Researcher: A glutamate touched by both antibody chains marks this site on our target, a bacterial addiction module antidote protein of the HigA family.

Target: MAKLLKNPHPGEILQEEFLEPLGLSQNALAQAIGVPANRINEIIRGRRGITADTDLRLARFFALSEGYWLRLQNVYDMMEARREVGKAIGKIKPFSASGSAADPPSAPAGRRLYA

Starting Fv, numbered sequentially along each chain: VH: EVQLQQSGAELVKPGASVKLSCTASGFILMKRPLHWVKQRPEQGLEWIGRILIVTGEIKYDPKFQGKATITADTSSNTAYLQLSSLTSEDTAVYYCARIIKSNYWGQGTTLTVSS VL: DIVLTQSQKFMSTSVGDRVSVTCKASQNIGNRLAWYQQKPGQSPKALIYSATNRYSGVPDRFTGSGSGTDFTLTISNVQSEDLAEYFCQQKSPNGITFGGGTKLEIK

Co-folded model of the target and the binder:
Amino acid sequence: MAKLLKNPHPGEILQEEFLEPLGLSQNALAQAIGVPANRINEIIRGRRGITADTDLRLARFFALSEGYWLRLQNVYDMMEARREVGKAIGKIKPFSASGSAADPPSAPAGRRLYA
Amino acid sequence: EVQLQQSGAELVKPGASVKLSCTASGFILMKRPLHWVKQRPEQGLEWIGRILIVTGEIKYDPKFQGKATITADTSSNTAYLQLSSLTSEDTAVYYCARIIKSNYWGQGTTLTVSS
Amino acid sequence: DIVLTQSQKFMSTSVGDRVSVTCKASQNIGNRLAWYQQKPGQSPKALIYSATNRYSGVPDRFTGSGSGTDFTLTISNVQSEDLAEYFCQQKSPNGITFGGGTKLEIK
Repeated sequence: MAKLLKNPHPGEILQEEFLEPLGLSQNALAQAIGVPANRINEIIRGRRGITADTDLRLARFFALSEGYWLRLQNVYDMMEARREVGKAIGKIKPFSASGSAADPPSAPAGRRLYA
Repeated sequence: EVQLQQSGAELVKPGASVKLSCTASGFILMKRPLHWVKQRPEQGLEWIGRILIVTGEIKYDPKFQGKATITADTSSNTAYLQLSSLTSEDTAVYYCARIIKSNYWGQGTTLTVSS
Repeated sequence: DIVLTQSQKFMSTSVGDRVSVTCKASQNIGNRLAWYQQKPGQSPKALIYSATNRYSGVPDRFTGSGSGTDFTLTISNVQSEDLAEYFCQQKSPNGITFGGGTKLEIK
């Protein structure tokens, strides 16, 4: 049976790519960005997702673009969801749009937004 | 198995541009920072920069600002390094690398700039 | 920028010996130092992170020590396959720099 790729939680990225290389503790980070230490701990352990509030604080502190952590969270959530419900999603029939000129041709194949 | 596969050797003329590629297998390229490193025998290893692929945010070493352009294509799990206005000083081996607990480097791409 | 200096460019040793490769940082970097091995014709391979921690699969004979500005990679019971160049590396918010390298030759 083929082994699934590891899906690292954003907390793993925060710990391994930021805290460890920079010699920062979870407590020091929490203090620096003004959040409870338990929030950082739960994120690192993969028990808490990263919200917009936390993203803005981390982006400011690490001098990153806003939304970096939210995008990592989104990619994580989408991959977990596909693994859990992928079979059920495959049974959903795409909405059939007639060949009307309502949407531009550059829309992604197989999906169109409601006009 | 985690692997970074780089494009083949390049022979180019001074003043030209070149685009080198680095394709990941066994992991999701966009989730972790990807680094580019230059190696010359006399100058050793020089960090060029890194990309945070989920945002496209890049940090360059000042020596490479204006010389190097790092990009990525998430659909192909591939990162790129473009070098412009090539001179003999750009003759080197170029590596892409992931810096985490299980450190991975591509096999390197040899670039030769010669008339 | 943080400069890493490896004062010895070449070292020569024999199988079974103990050797130490040194690295000096231009400013205090705490424990933010890694060690890399590059065998001839190969890509660099990480050995040590955070000054003292071995990466998975790295033999026990490789030991990192030091903090602040003075760091050492010690190879005990040197093996023939340890023929390589060894680099120190630091990562900071401003970027990554490498030491100039130390080539270890096995007699």

Modeller: That is the target's E17, in an acidic helical patch with E12 and E16, near a largely nonpolar surface formed by Y68, L72 and V75. Every structure and outcome here is predicted, and none is measured. Binder residues carry VH or VL, and the others are the target's. Each design is compared with the template, the best so far.

Researcher: Would you expect VH R32E to loosen the binder's hold?

Modeller: Yes, the predicted hold is far looser. In CDR-H1, VH R32 forms salt bridges with E12, E16 and E17 and rests against I13. Glutamate leaves no reliable pose, probably because it brings negative charge into that acidic patch.

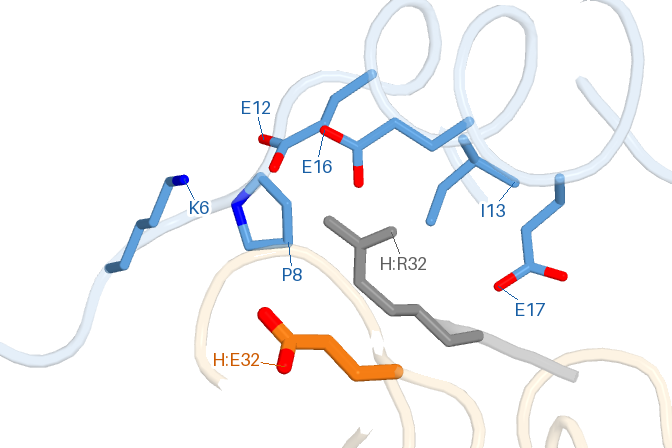
VH R32E near E12, E16 and E17, with the old side chain gray, the new one orange and target residues blue. Each close-up shows one of several predicted models, with close polar atoms joined by dashes; the text follows the consensus of the predictions, so the two can differ.

Researcher: Say we engineer in VH V54K. Gain, loss or no real change?

Modeller: A large predicted loss. This CDR-H2 valine nestles against Y68, R71 and L72, with a backbone hydrogen bond to R71. Lysine gives no trustworthy pose, and is plausibly too long and too charged for the spot.

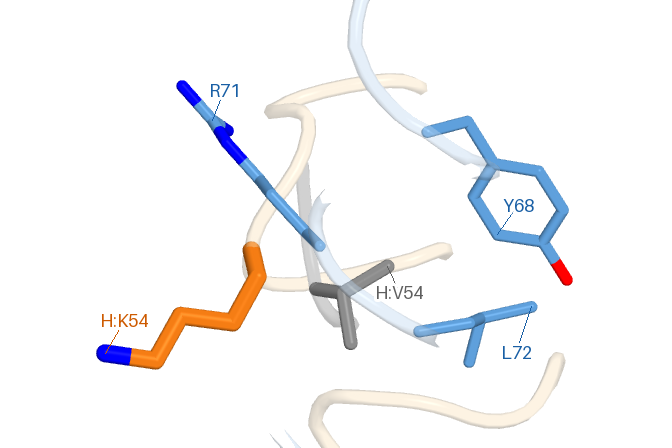
VH V54K, laid onto the earlier pose, with Y68, R71 and L72.

Researcher: Does VL Y49F push affinity up or down, in your opinion?

Modeller: Neither, by prediction, so the template stays. This framework position only grazes E20 with either ring, suggesting that the hydroxyl contributes little.

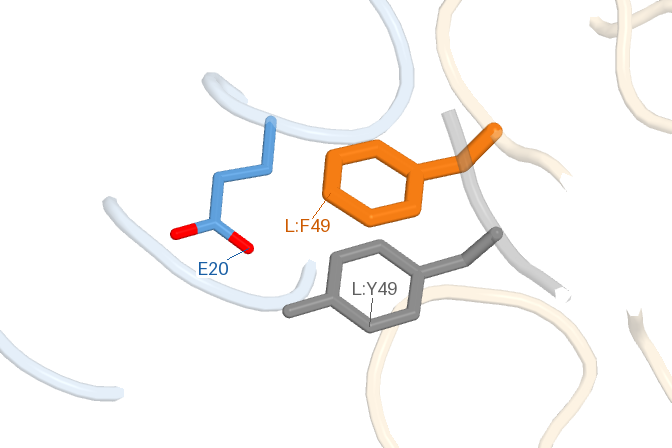
VL Y49F beside E20.

Researcher: Should VH T55V weaken the grip?

Modeller: No, the modelled grip tightens, and this becomes the template. Threonine in CDR-H2 lies against Y68 and R71; valine keeps both and adds S65. Replacing a hydroxyl with a methyl probably suits a position that works through packing.

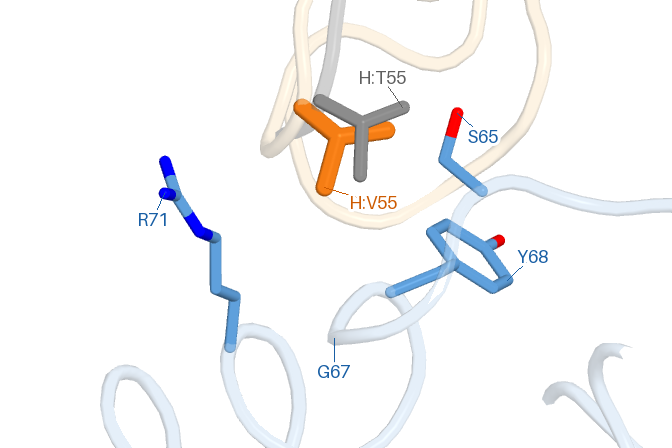
VH T55V with S65, G67, Y68 and R71.

Researcher: Suppose we introduce VH E57S. Gain or loss?

Modeller: A predicted loss. The CDR-H2 glutamate touches L64 and hydrogen-bonds to both the side chain and backbone of S65. Serine, apparently too short, makes no lasting contact. The pose moves, and VH R32 loses its bridge to E16.

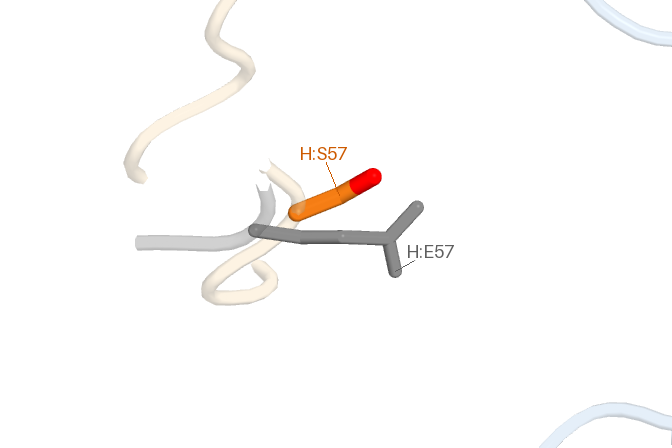
VH E57S, with the old binder laid onto the new pose.

Researcher: Which way does VH L52M move affinity?

Modeller: Down, as computed. Leucine in CDR-H2 sits against Y68, whereas methionine meets L72 instead, and VH V54 also loses Y68. Despite some new contacts nearby, the branched leucine seems the better fit for that ring.

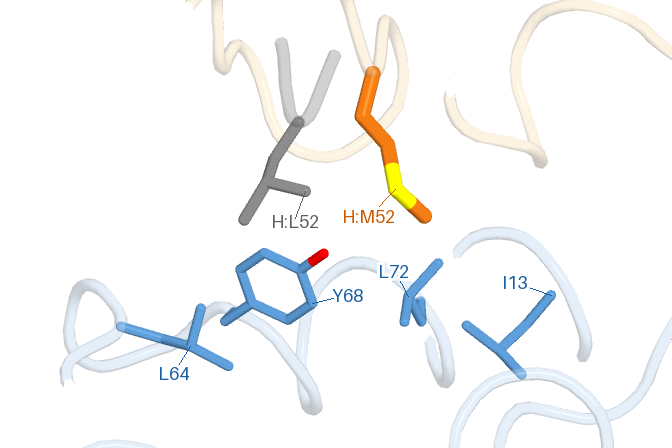
VH L52M among I13, L64, Y68 and L72.

Researcher: Would you expect VH R32D to loosen the hold?

Modeller: Yes, the predicted hold loosens. The arginine's salt bridges vanish, and aspartate touches only P8 in a shifted pose. Both acids fare poorly here, consistent with the patch favoring positive charge.

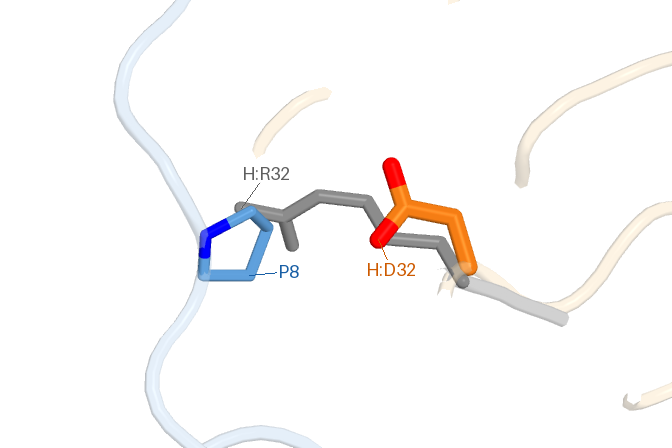
VH R32D near P8, with the old binder laid onto the new pose.

Researcher: Say we put in VH E57Y. What happens to binding?

Modeller: A large predicted loss. The glutamate's hydrogen bonds to S65 give way to no dependable pose at all. Taken with serine, this suggests that both reach and a carboxylate matter, and that a bulky ring cannot stand in.

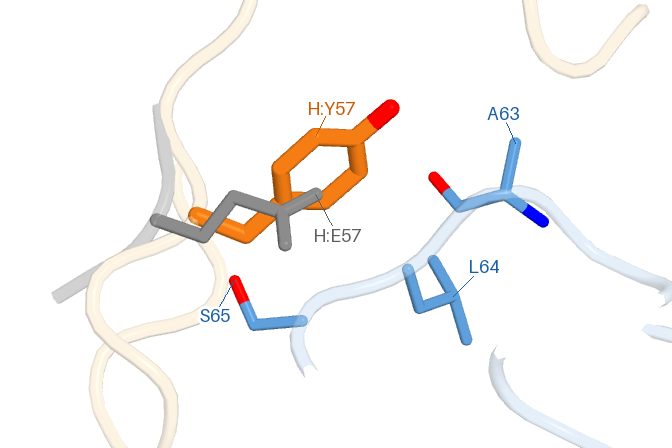
VH E57Y, laid onto the earlier pose, with A63, L64 and S65.

Researcher: I'd welcome your opinion on VL R32N. Up or down?

Modeller: Up, in the prediction, making it the new template. The CDR-L1 arginine leans on L22, which asparagine only brushes. Elsewhere, VH R98 gains a salt bridge to E17 while a few contacts lapse, including VH V55 with S65. The benefit may therefore be indirect.

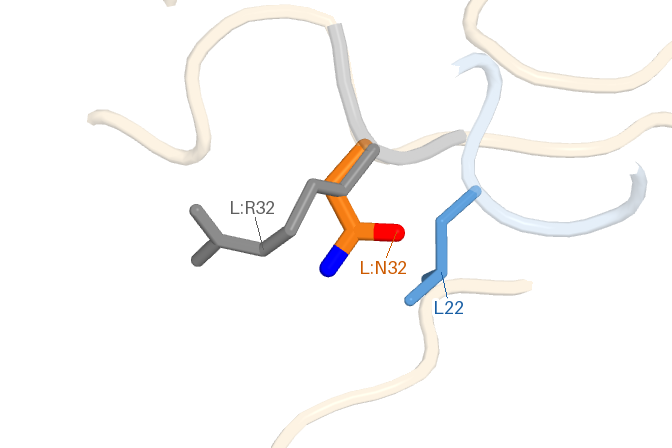
VL R32N near L22, with the old binder laid onto the new pose.

Researcher: Would VH R98S slacken the hold?

Modeller: Yes, greatly, as modelled. Serine in CDR-H3 loses that bridge to E17 and finds no stable partner. The pose shifts, and VH R32 lets go of E12, I13 and E16. VL K91 picks up a bridge to E17, but apparently cannot compensate.

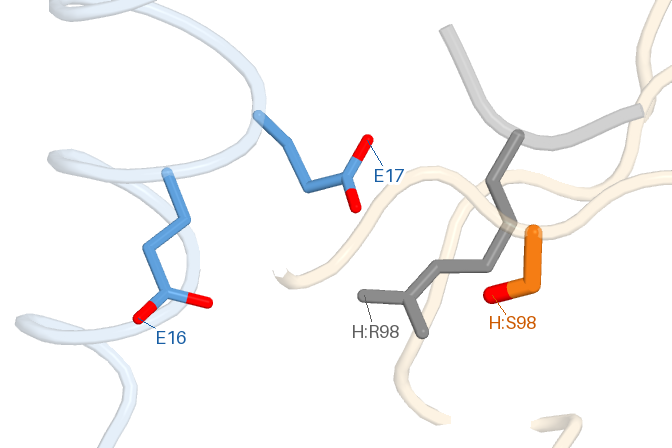
VH R98S with E16 and E17.

Researcher: Suppose we make VH V54T. Gain, loss or neither?

Modeller: A large predicted loss. Valine fits snugly against Y68, R71 and L72, while threonine scarcely reaches them. The two are similar in size, so the polar hydroxyl is the likely problem.

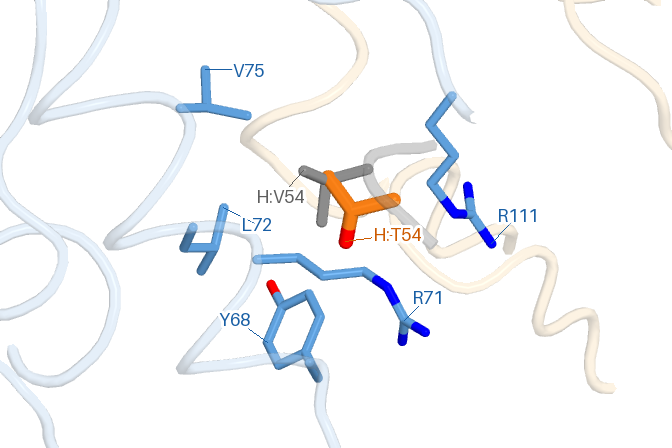
VH V54T with Y68, R71, L72 and V75.

Researcher: And on the current template, does VH V54K send affinity up or down?

Modeller: Far down, by prediction. Valine's packing on Y68, R71 and L72 again gives way to no credible pose. Both lysine and threonine point to a preference for a compact, nonpolar side chain.

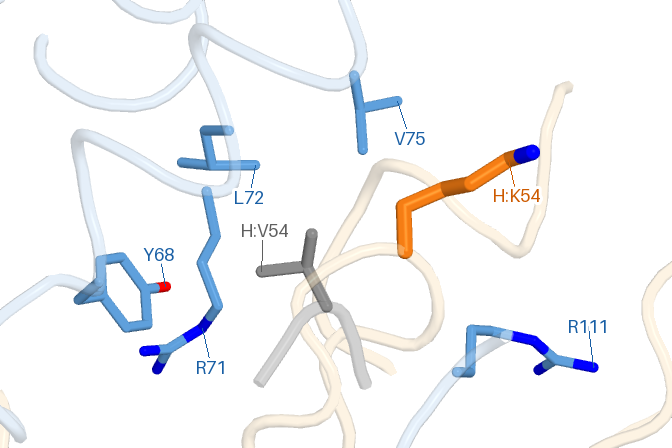
VH V54K with Y68, R71, L72 and V75.

Researcher: Do you expect VH K31R to loosen the hold?

Modeller: No, the computed hold tightens, and the template takes this mutation. The CDR-H1 lysine hydrogen-bonds to N7 and lies against P8 and V75. Arginine keeps those, reaches L72 and adds a hydrogen bond to the V75 backbone. Its longer reach and multiple donors probably help it span the site.

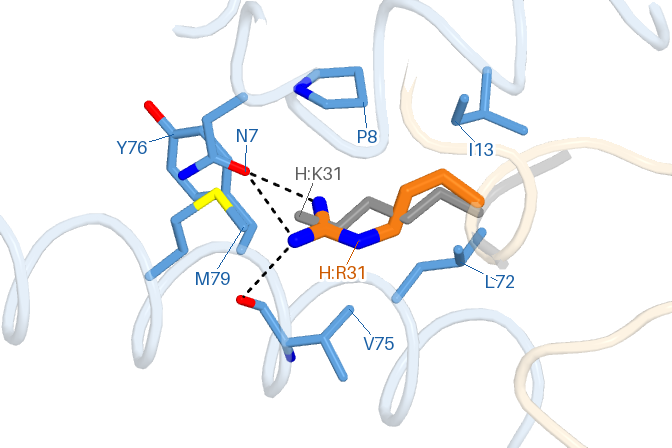
VH K31R among N7, P8, L72 and V75.

Researcher: Say we engineer in VH G26E. Gain or loss?

Modeller: A predicted loss. Glycine in CDR-H1 hardly meets L5, and glutamate settles against it. However, VH R98 loses its bridge to E17, VH R31 loses L72 and VH P33 loses F18. Replacing glycine may reshape the loop, at a cost the new contacts do not repay.

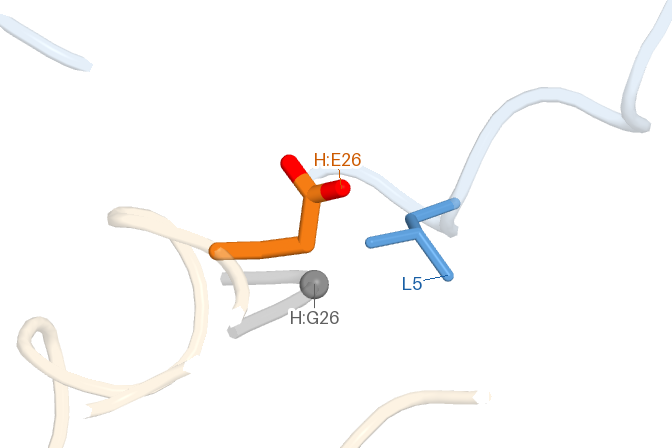
VH G26E near L5, with the old binder laid onto the new pose.

Researcher: What is your view of VL G95S, up or down?

Modeller: Up, as predicted, so it joins the template. Neither residue at this CDR-L3 position keeps contact with the target. VH E57 gains packing on S65, but the contacts do not really explain the improvement.

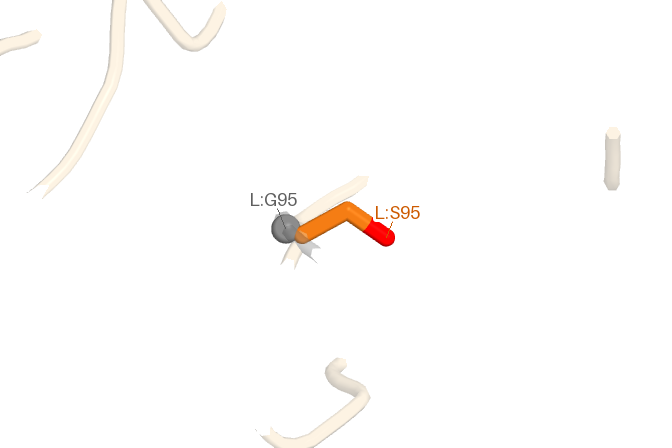
Close-up of VL G95S.

Researcher: Which design comes out best overall?

Modeller: The one carrying VH K31R, VH T55V, VL R32N and VL G95S. It is predicted to bind far better than the start, with a confidently modelled interface.

Its sequence: VH: EVQLQQSGAELVKPGASVKLSCTASGFILMRRPLHWVKQRPEQGLEWIGRILIVVGEIKYDPKFQGKATITADTSSNTAYLQLSSLTSEDTAVYYCARIIKSNYWGQGTTLTVSS VL: DIVLTQSQKFMSTSVGDRVSVTCKASQNIGNNLAWYQQKPGQSPKALIYSATNRYSGVPDRFTGSGSGTDFTLTISNVQSEDLAEYFCQQKSPNSITFGGGTKLEIK

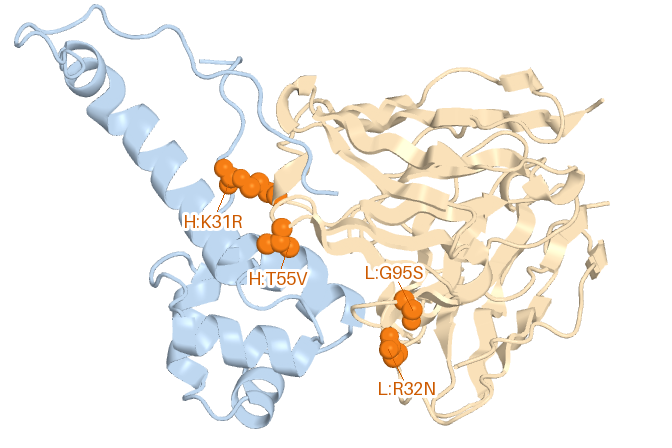
The final complex, with the target pale blue, the binder pale orange and the changed side chains as orange spheres.

Researcher: So what does this target want from a binder?

Modeller: The predictions favor arginines at VH 32 and VH 98 facing the acidic patch around E17, and another at VH 31 linking N7 to V75. Against the Y68 surface they favor branched, nonpolar side chains: leucine at VH 52 and valines at VH 54 and VH 55. Glutamate at VH 57 suits the S65 loop. They also prefer asparagine at VL 32 and serine at VL 95, for less clear reasons.

They argue against acids at VH 32 or VH 26, lysine or threonine at VH 54, methionine at VH 52, serine at VH 98, and either a short or an aromatic replacement at VH 57.